# Editing a minibinder against nucleoside triphosphate pyrophosphatase

The target is nucleoside triphosphate pyrophosphatase from Pseudomonadota.

Target sequence: MLRAAGLDPAVDPAGLDEHIIEVECRAAGLTTPQVAEALAAAKATLVSKRHPDALVVGADQMLELDGETLRKAKTRAAAAKVLTRLSGRAHTLISAVALARDGEVLWRHQETARLTMRHLDDAAIARYLGRAGDGVLACVGAYRLEDLGAQLFERVEGDYFTVLGLPLLAVLDRLRRLGETPPGLLL

Starting binder: MKKIKEEDGVFYTESEDGSLYIEIDPEAGYMLLDPKGPLSKEHRRLIADFLEEYLEEVLRRAQ

The predicted pose of the binder on its target:
Amino acid sequence: MLRAAGLDPAVDPAGLDEHIIEVECRAAGLTTPQVAEALAAAKATLVSKRHPDALVVGADQMLELDGETLRKAKTRAAAAKVLTRLSGRAHTLISAVALARDGEVLWRHQETARLTMRHLDDAAIARYLGRAGDGVLACVGAYRLEDLGAQLFERVEGDYFTVLGLPLLAVLDRLRRLGETPPGLLL
Amino acid sequence: MKKIKEEDGVFYTESEDGSLYIEIDPEAGYMLLDPKGPLSKEHRRLIADFLEEYLEEVLRRAQ
């Protein structure tokens, strides 16, 4: 889990403007999984250019509700509105990773999970946000499944690590395969 | 087991012989693997152990 439930597009610690990338991808007709994959690849390539001998895994998570991508909330009030929209409905989390070295993408992968949220009234949402604190604002969907957020859901369909924002099993499997191939032939 | 270290929100470790450095920056959304030379079996074990420790730490902080 490289960022709890997702990344903050408005903050660019990797030196990357994620909003611009997303806009360009959407203008090109890309789907949400393709956008997530592009963002993961952009993070991996940028960081790998700063550390040219390193292998870099970039990650991105996006949330889609009935075809609409939801953004991270910037305030607790906005987070409550996000949870209200998710209440009683199923949404999709898309988790993408990319492996890069010296600016070259070596591998891409994405997985999805479907989450069905319990019906939540305003009081339940307020209680959750009060207990969870402002850390959930860093997460798409305004929840952290790995803590109190599990109580919000009726059903979670998909790999647990994919829900946490990193398809960990796939990443570990890829790193194992790299070790089976001589580095000069694959990296 | 090597204990995961944290500085300024970045989690990291280094192998005992200095042949592999690993870091995760969850805010920036990346993991960096910096081996000296080819990625060995011992390196892959350290990566797996580090990821397991990282997940445990994240879960511990969530409670």

All structures and effects on binding here are computed rather than measured, and reflect how a structure prediction model judges the interface.

## Design 1: Leu55Phe

Relative to the starting binder, Leu55Phe makes the predicted interaction stronger. On the binder's helix, Leu55 reaches only target Phe161. Phenylalanine keeps that contact and extends to target Leu164, Leu166 and Leu168, so the larger ring probably fills this hydrophobic patch more completely. Binder Leu39 and Ile47 also settle against target Leu175. This design becomes the running best.

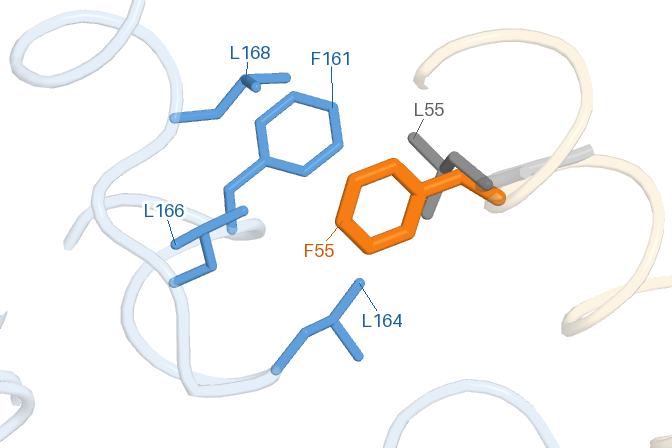
Leu55Phe with target Phe161, Leu164, Leu166 and Leu168, showing the old side chain in gray, the new one in orange and target residues in blue. In every panel, a dashed line is a polar contact in that particular model; a bond that most other predictions lack is treated as absent in the text.

## Design 2: Val58Arg

Against the running best, Val58Arg is predicted to lose heavily on binding. The helix valine only grazes target Glu146, whereas arginine forms a salt bridge with it. However, the binder moves, its Leu32 leaving target Val56 and its Leu39 and Ile47 leaving target Leu175. The new charge pair may not repay that lost packing, and the edit is dropped.

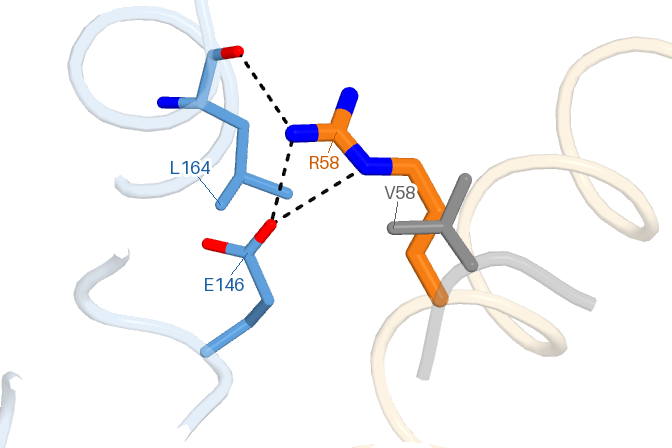
Val58Arg beside target Glu146 and Leu164.

## Design 3: Met31Ile + Leu33Ile

Swapped into the running best, Met31Ile + Leu33Ile boosts predicted binding. Both sit on the binder's fourth strand and keep their backbone hydrogen bonds and packing partners: position 31 pairs with target Val57, while position 33 pairs with target Leu55 and touches Leu175.

Binder Leu32 loses target Val56, and binder Leu39 and Ile47 lose target Leu175, so the contacts don't explain the gain. Beta-branched isoleucine favors strands and may steady this one, though neither edit can be credited alone. Both carry forward.

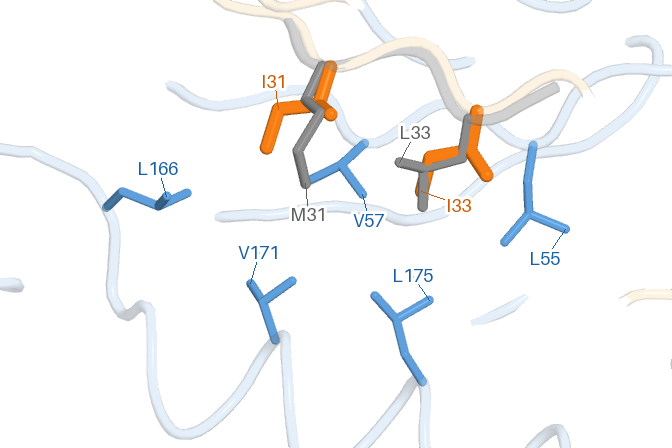
Met31Ile + Leu33Ile with target Leu55, Val57, Leu166, Val171 and Leu175.

## Design 4: Asp34Ile

With Asp34Ile, this binder is expected to grip the target about the same. Asp34, further along the fourth strand, rests against target Ala54. Isoleucine only brushes target His51 and Ala54, and binder Leu32 loses its own contact with that alanine. The extra hydrophobic surface seems to find little to cover, and Asp34 stays.

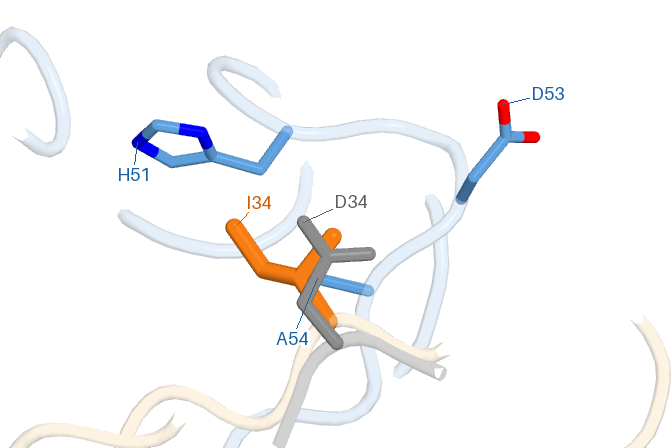
Asp34Ile near target His51, Asp53 and Ala54.

## Design 5: Ala48Leu + Phe55Tyr

Grafting Ala48Leu + Phe55Tyr onto the running best loosens its modelled grip. On the helix, Ala48 hardly reaches target Leu172, while leucine meets target Leu175 and Arg176. Tyrosine at 55 keeps target Phe161 and Leu168 but trades Leu164 and Leu166 for Leu169.

The binder shifts, its Leu51 sliding from target Leu168 to Leu172. A hydroxyl may suit the nonpolar patch poorly, or the bulk at 48 may displace the helix. Neither edit is kept.

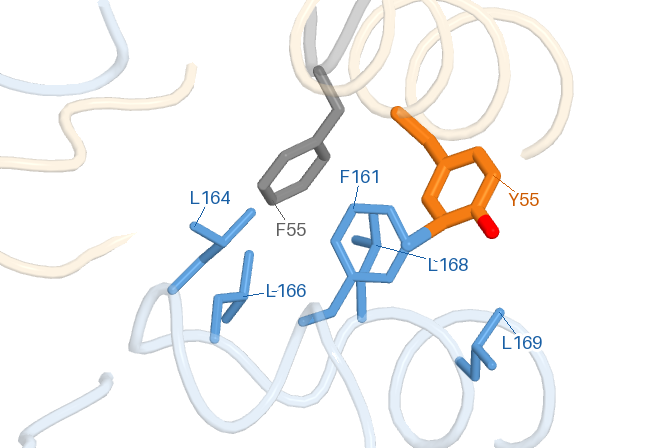
Phe55Tyr among target Phe161, Leu164, Leu166, Leu168 and Leu169.

## Design 6: Ile31Leu + Arg44Lys

Relative to the running best, Ile31Leu + Arg44Lys makes the computed interaction neither stronger nor weaker. Leucine preserves the strand's hydrogen bond and packing with target Val57. On the helix, Arg44 lies against target Arg176 and Gly179; lysine contacts target Leu175, Arg176 and Leu178 and hydrogen-bonds to the backbones of Arg176 and Leu178. These conservative swaps appear tolerated together, but the running best is unchanged.

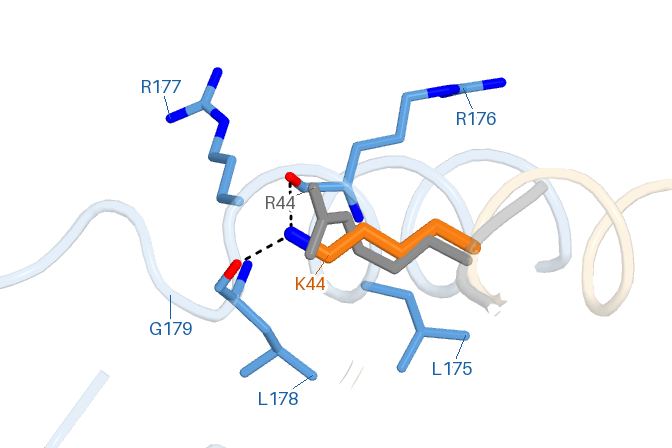
Arg44Lys alongside the target stretch from Leu175 to Gly179.

## Design 7: Leu39Glu + Ala62Ile

Against the running best, Leu39Glu + Ala62Ile likely loses on predicted binding. Binder Leu39, in a loop, has no consistent partner. Glutamate there forms a salt bridge with target Arg101, touches target Leu185 and Leu186, and hydrogen-bonds to the latter's backbone. At the helix end, Ala62 fits against target Glu146 and Asp147, but isoleucine retains only Glu146.

The loop's new contacts may be worth little, or isoleucine may fit poorly beside the acidic pair. Both edits are discarded.

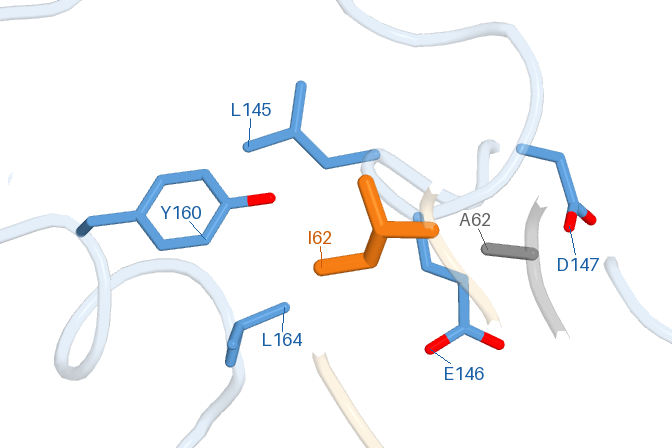
Ala62Ile with target Glu146, Asp147 and Tyr160.

## Design 8: Ile33Leu + Arg44Trp

Swapped into the running best, Ile33Leu + Arg44Trp impairs modelled binding. Strand position 33 keeps its contacts with target Leu55 and Leu175. Tryptophan at helix position 44 gives up target Arg176, keeps Gly179 and adds Leu55, Leu175 and Leu178, while the binder repositions. The bulky indole could cause that movement, but undoing the earlier isoleucine edit could also matter. Ile33 and Arg44 remain.

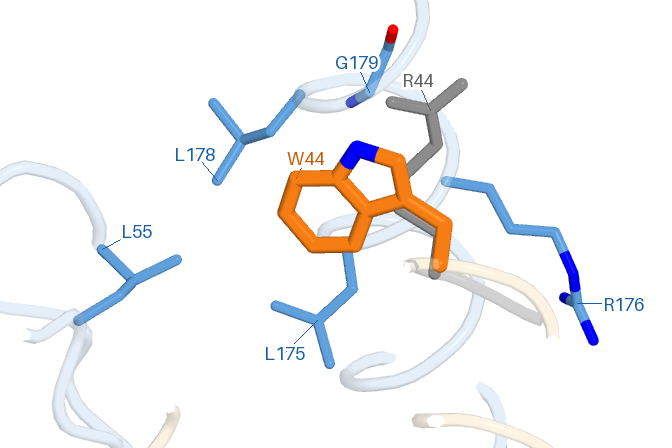
Arg44Trp with target Leu55, Leu175, Arg176, Leu178 and Gly179.

## Design 9: Gly29Trp + Pro35Lys

With Gly29Trp + Pro35Lys, this binder is predicted to grip the target far worse. In the running best's fourth strand, Gly29 makes a backbone hydrogen bond with target Ala59, and Pro35 just skims target Asp53. The edited binder cannot be placed reliably, so its contacts are unknown. Tryptophan plausibly has no room where the backbones meet, although losing the proline may contribute. Neither edit carries forward.

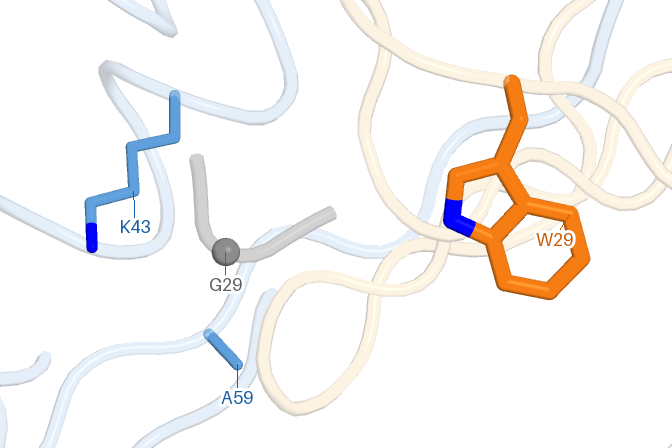
Gly29Trp laid onto the earlier design's pose, beside target Lys43 and Ala59.

## Design 10: Leu59Gln

Grafting Leu59Gln onto the running best leaves its predicted grip unchanged. The helix leucine leans on target Glu146 and Tyr160, while glutamine makes only glancing contact with them. That suggests this packing contributes little and the position can accept a polar residue. Leu59 is retained.

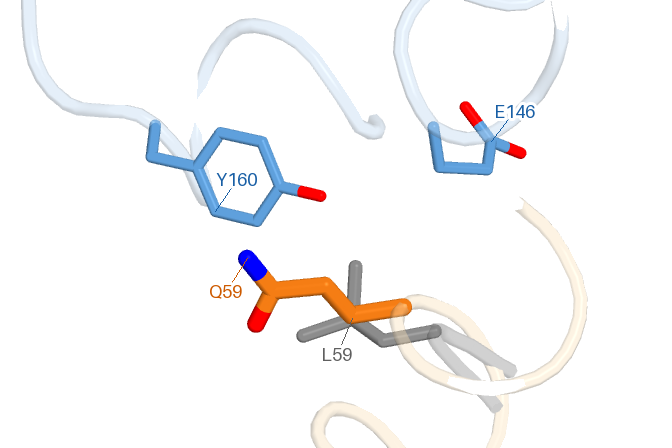
Leu59Gln next to target Glu146 and Tyr160.

## Design 11: Ile31Phe

Relative to the running best, Ile31Phe makes the modelled interaction weaker. Phenylalanine keeps the strand's hydrogen bond and packing with target Val57, but binder Ile33 loses its packing against target Leu55. New contacts from binder Leu32 to target Val56 and binder Leu51 to target Leu172 apparently don't compensate. The ring may crowd its strand neighbor, and Ile31 stays.

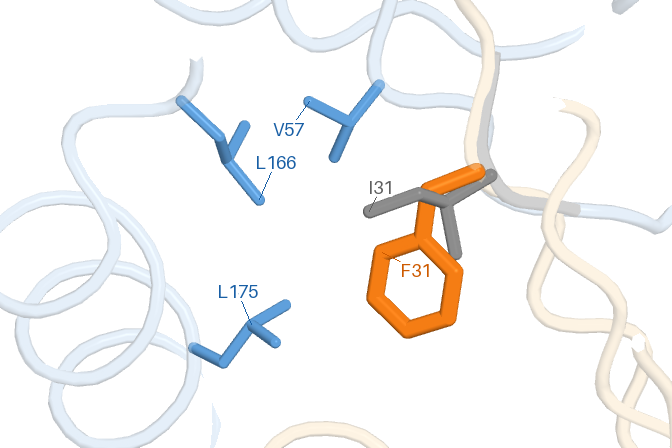
Ile31Phe with target Val57, Leu166 and Leu175.

## Design 12: Ile31Tyr + Arg44His

Against the running best, Ile31Tyr + Arg44His is expected to lose on binding. Tyrosine on the strand holds target Val57 and also reaches Leu166. Histidine on the helix exchanges target Gly179 for Leu175, stays against target Arg176 and hydrogen-bonds to its backbone. These contacts don't account for the loss. An aromatic being awkward at 31 would agree with Ile31Phe, but histidine may share the blame. Both edits are dropped.

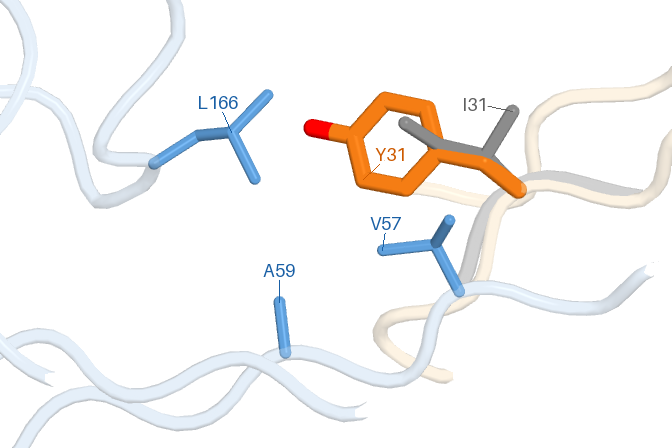
Ile31Tyr with target Val57, Ala59 and Leu166.

## Design 13: Ile33Tyr + Ala48Trp

Swapped into the running best, Ile33Tyr + Ala48Trp severely impairs predicted binding. Tyrosine keeps the strand's contacts with target Leu55 and Leu175, and tryptophan on the helix presses against target Leu172, which alanine scarcely reaches. The binder shifts, and its Leu32 picks up target Val56. The contacts look intact, so one can only infer that the two large rings make an awkward fit. Neither is kept.

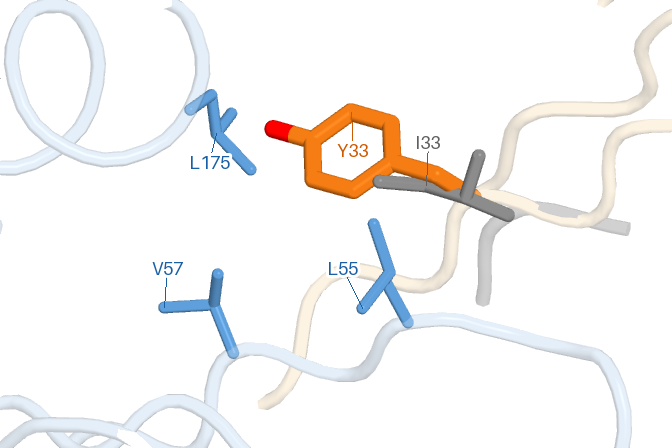
Ile33Tyr with target Leu55, Val57 and Leu175.

## Design 14: Leu32Asn + Arg44Ala

With Leu32Asn + Arg44Ala, this binder grips the target far worse in the prediction. Beforehand, strand residue Leu32 covers target His51 and Ala54, and helix residue Arg44 meets target Arg176 and Gly179. Afterwards, no dependable bound arrangement emerges. Asparagine is polar and a poor strand former, and alanine lacks arginine's reach, so either edit or both could be responsible. The running best stands.

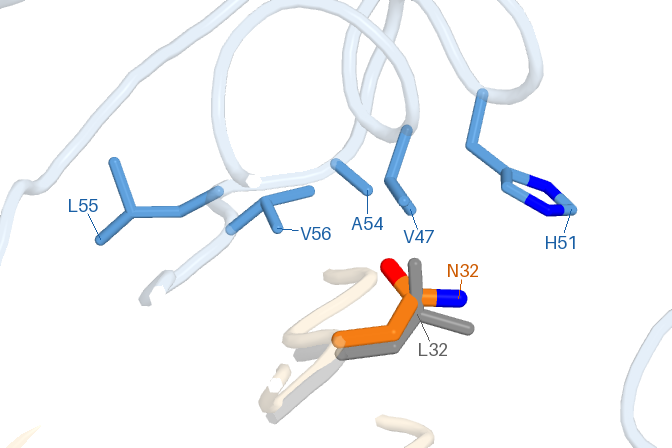
Leu32Asn near target Val47, His51, Ala54, Leu55 and Val56.

## Design 15: Leu51Arg

Grafting Leu51Arg onto the running best loosens its computed grip. The helix leucine sits against target Leu168, whereas arginine lies against target Leu169 and the binder moves. Binder Ile31 gains target Leu168, but binder Ile33 loses its packing with target Leu55 and Leu175, and binder Arg44 leaves target Gly179. A charge probably suits this leucine-rich surface badly, and Leu51 stays.

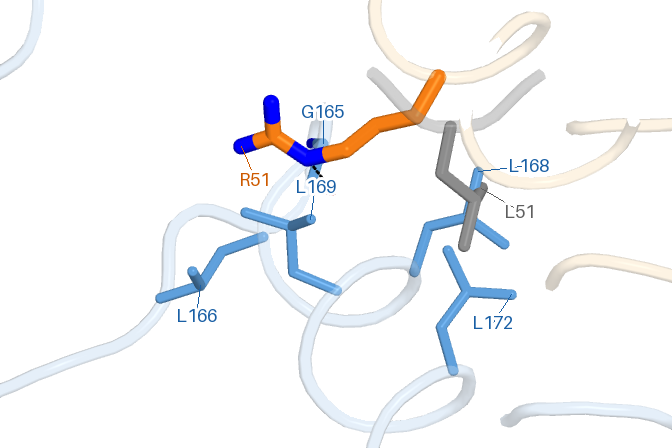
Leu51Arg with target Leu166, Leu168, Leu169 and Leu172.

## Design 16: Tyr30Leu + Val58Arg

Relative to the running best, Tyr30Leu + Val58Arg makes the predicted interaction stronger. On the fourth strand, leucine keeps tyrosine's contact with target Val47 and adds Lys43. On the helix, arginine turns valine's faint contact with target Glu146 into a salt bridge, and also lies against target Leu164 and hydrogen-bonds to its backbone. The binder resettles, with its Glu7, Val10 and Tyr12 meeting target Pro9.

Val58Arg alone fares very poorly in design 2, so context seems to matter. The smaller residue at 30 may permit a pose that suits arginine, but Tyr30Leu is never tested alone, and binder Ile31 and Ile33 are also new since then. Both edits carry forward.

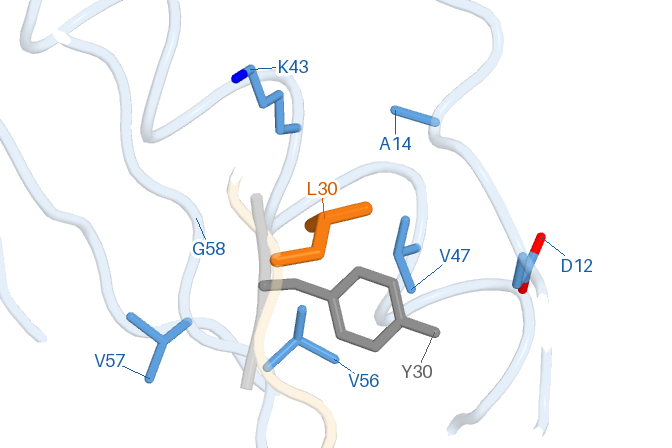
Tyr30Leu with surrounding target residues, including Lys43, Val47 and Val56.

## Design 17: Ile31Phe

Against the updated running best, Ile31Phe is again predicted to lose on binding. The strand's contacts with target Val57 persist, but the binder shifts and its Glu7, Val10 and Tyr12 come off target Pro9. Binder Val10 and Tyr12 meet target Leu2 instead, and binder Glu23 hydrogen-bonds to the backbone of target Arg3. A loss in both backgrounds supports the inference that a ring fits poorly at 31, and the edit is dropped.

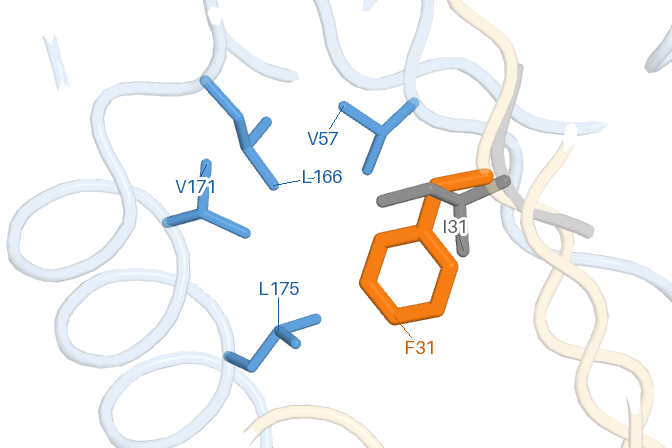
Ile31Phe with target Val57, Leu166, Val171 and Leu175.

## The overall best and what this target wants

The overall best is design 16, carrying Tyr30Leu + Met31Ile + Leu33Ile + Leu55Phe + Val58Arg. It is predicted to bind far better than the starting binder, and its interface is modelled with confidence.

Final binder: MKKIKEEDGVFYTESEDGSLYIEIDPEAGLILIDPKGPLSKEHRRLIADFLEEYFEERLRRAQ

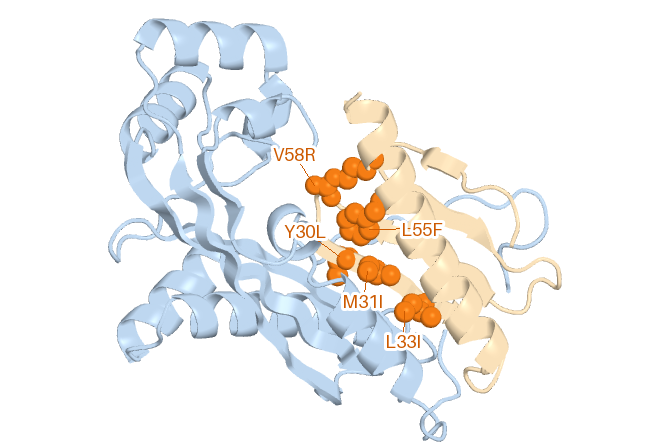
The whole final complex, with the target pale blue, the binder pale orange and the side chains that differ from the start as orange spheres.

The predictions favor a binder strand whose positions 29, 31 and 33 pair through the backbone with target Ala59, Val57 and Leu55. The preferred strand has glycine at 29, isoleucines at 31 and 33, and leucine at 32 against target His51 and Ala54. Leucine also seems acceptable at 31.

On the binder's helix, they favor phenylalanine at 55 in the patch formed by target Phe161, Leu164, Leu166 and Leu168, supported by a nonpolar residue such as leucine at 51. A long basic side chain suits position 44, near target Arg176. Arginine at 58 can pair with target Glu146, but it comes out ahead only in the design that also has leucine at 30 and both strand isoleucines. Binder positions 34 and 59 each tolerate the one replacement tried.

The predictions argue against phenylalanine at 31 and arginine at 51. Paired edits add less certain warnings against large aromatics at 29, 33, 44 and 48, tyrosine at 31 or 55, a polar residue at 32 and alanine at 44. Extra contacts alone do not reliably improve predicted binding, so check what each edit does to the packing of the strand and helix as a whole.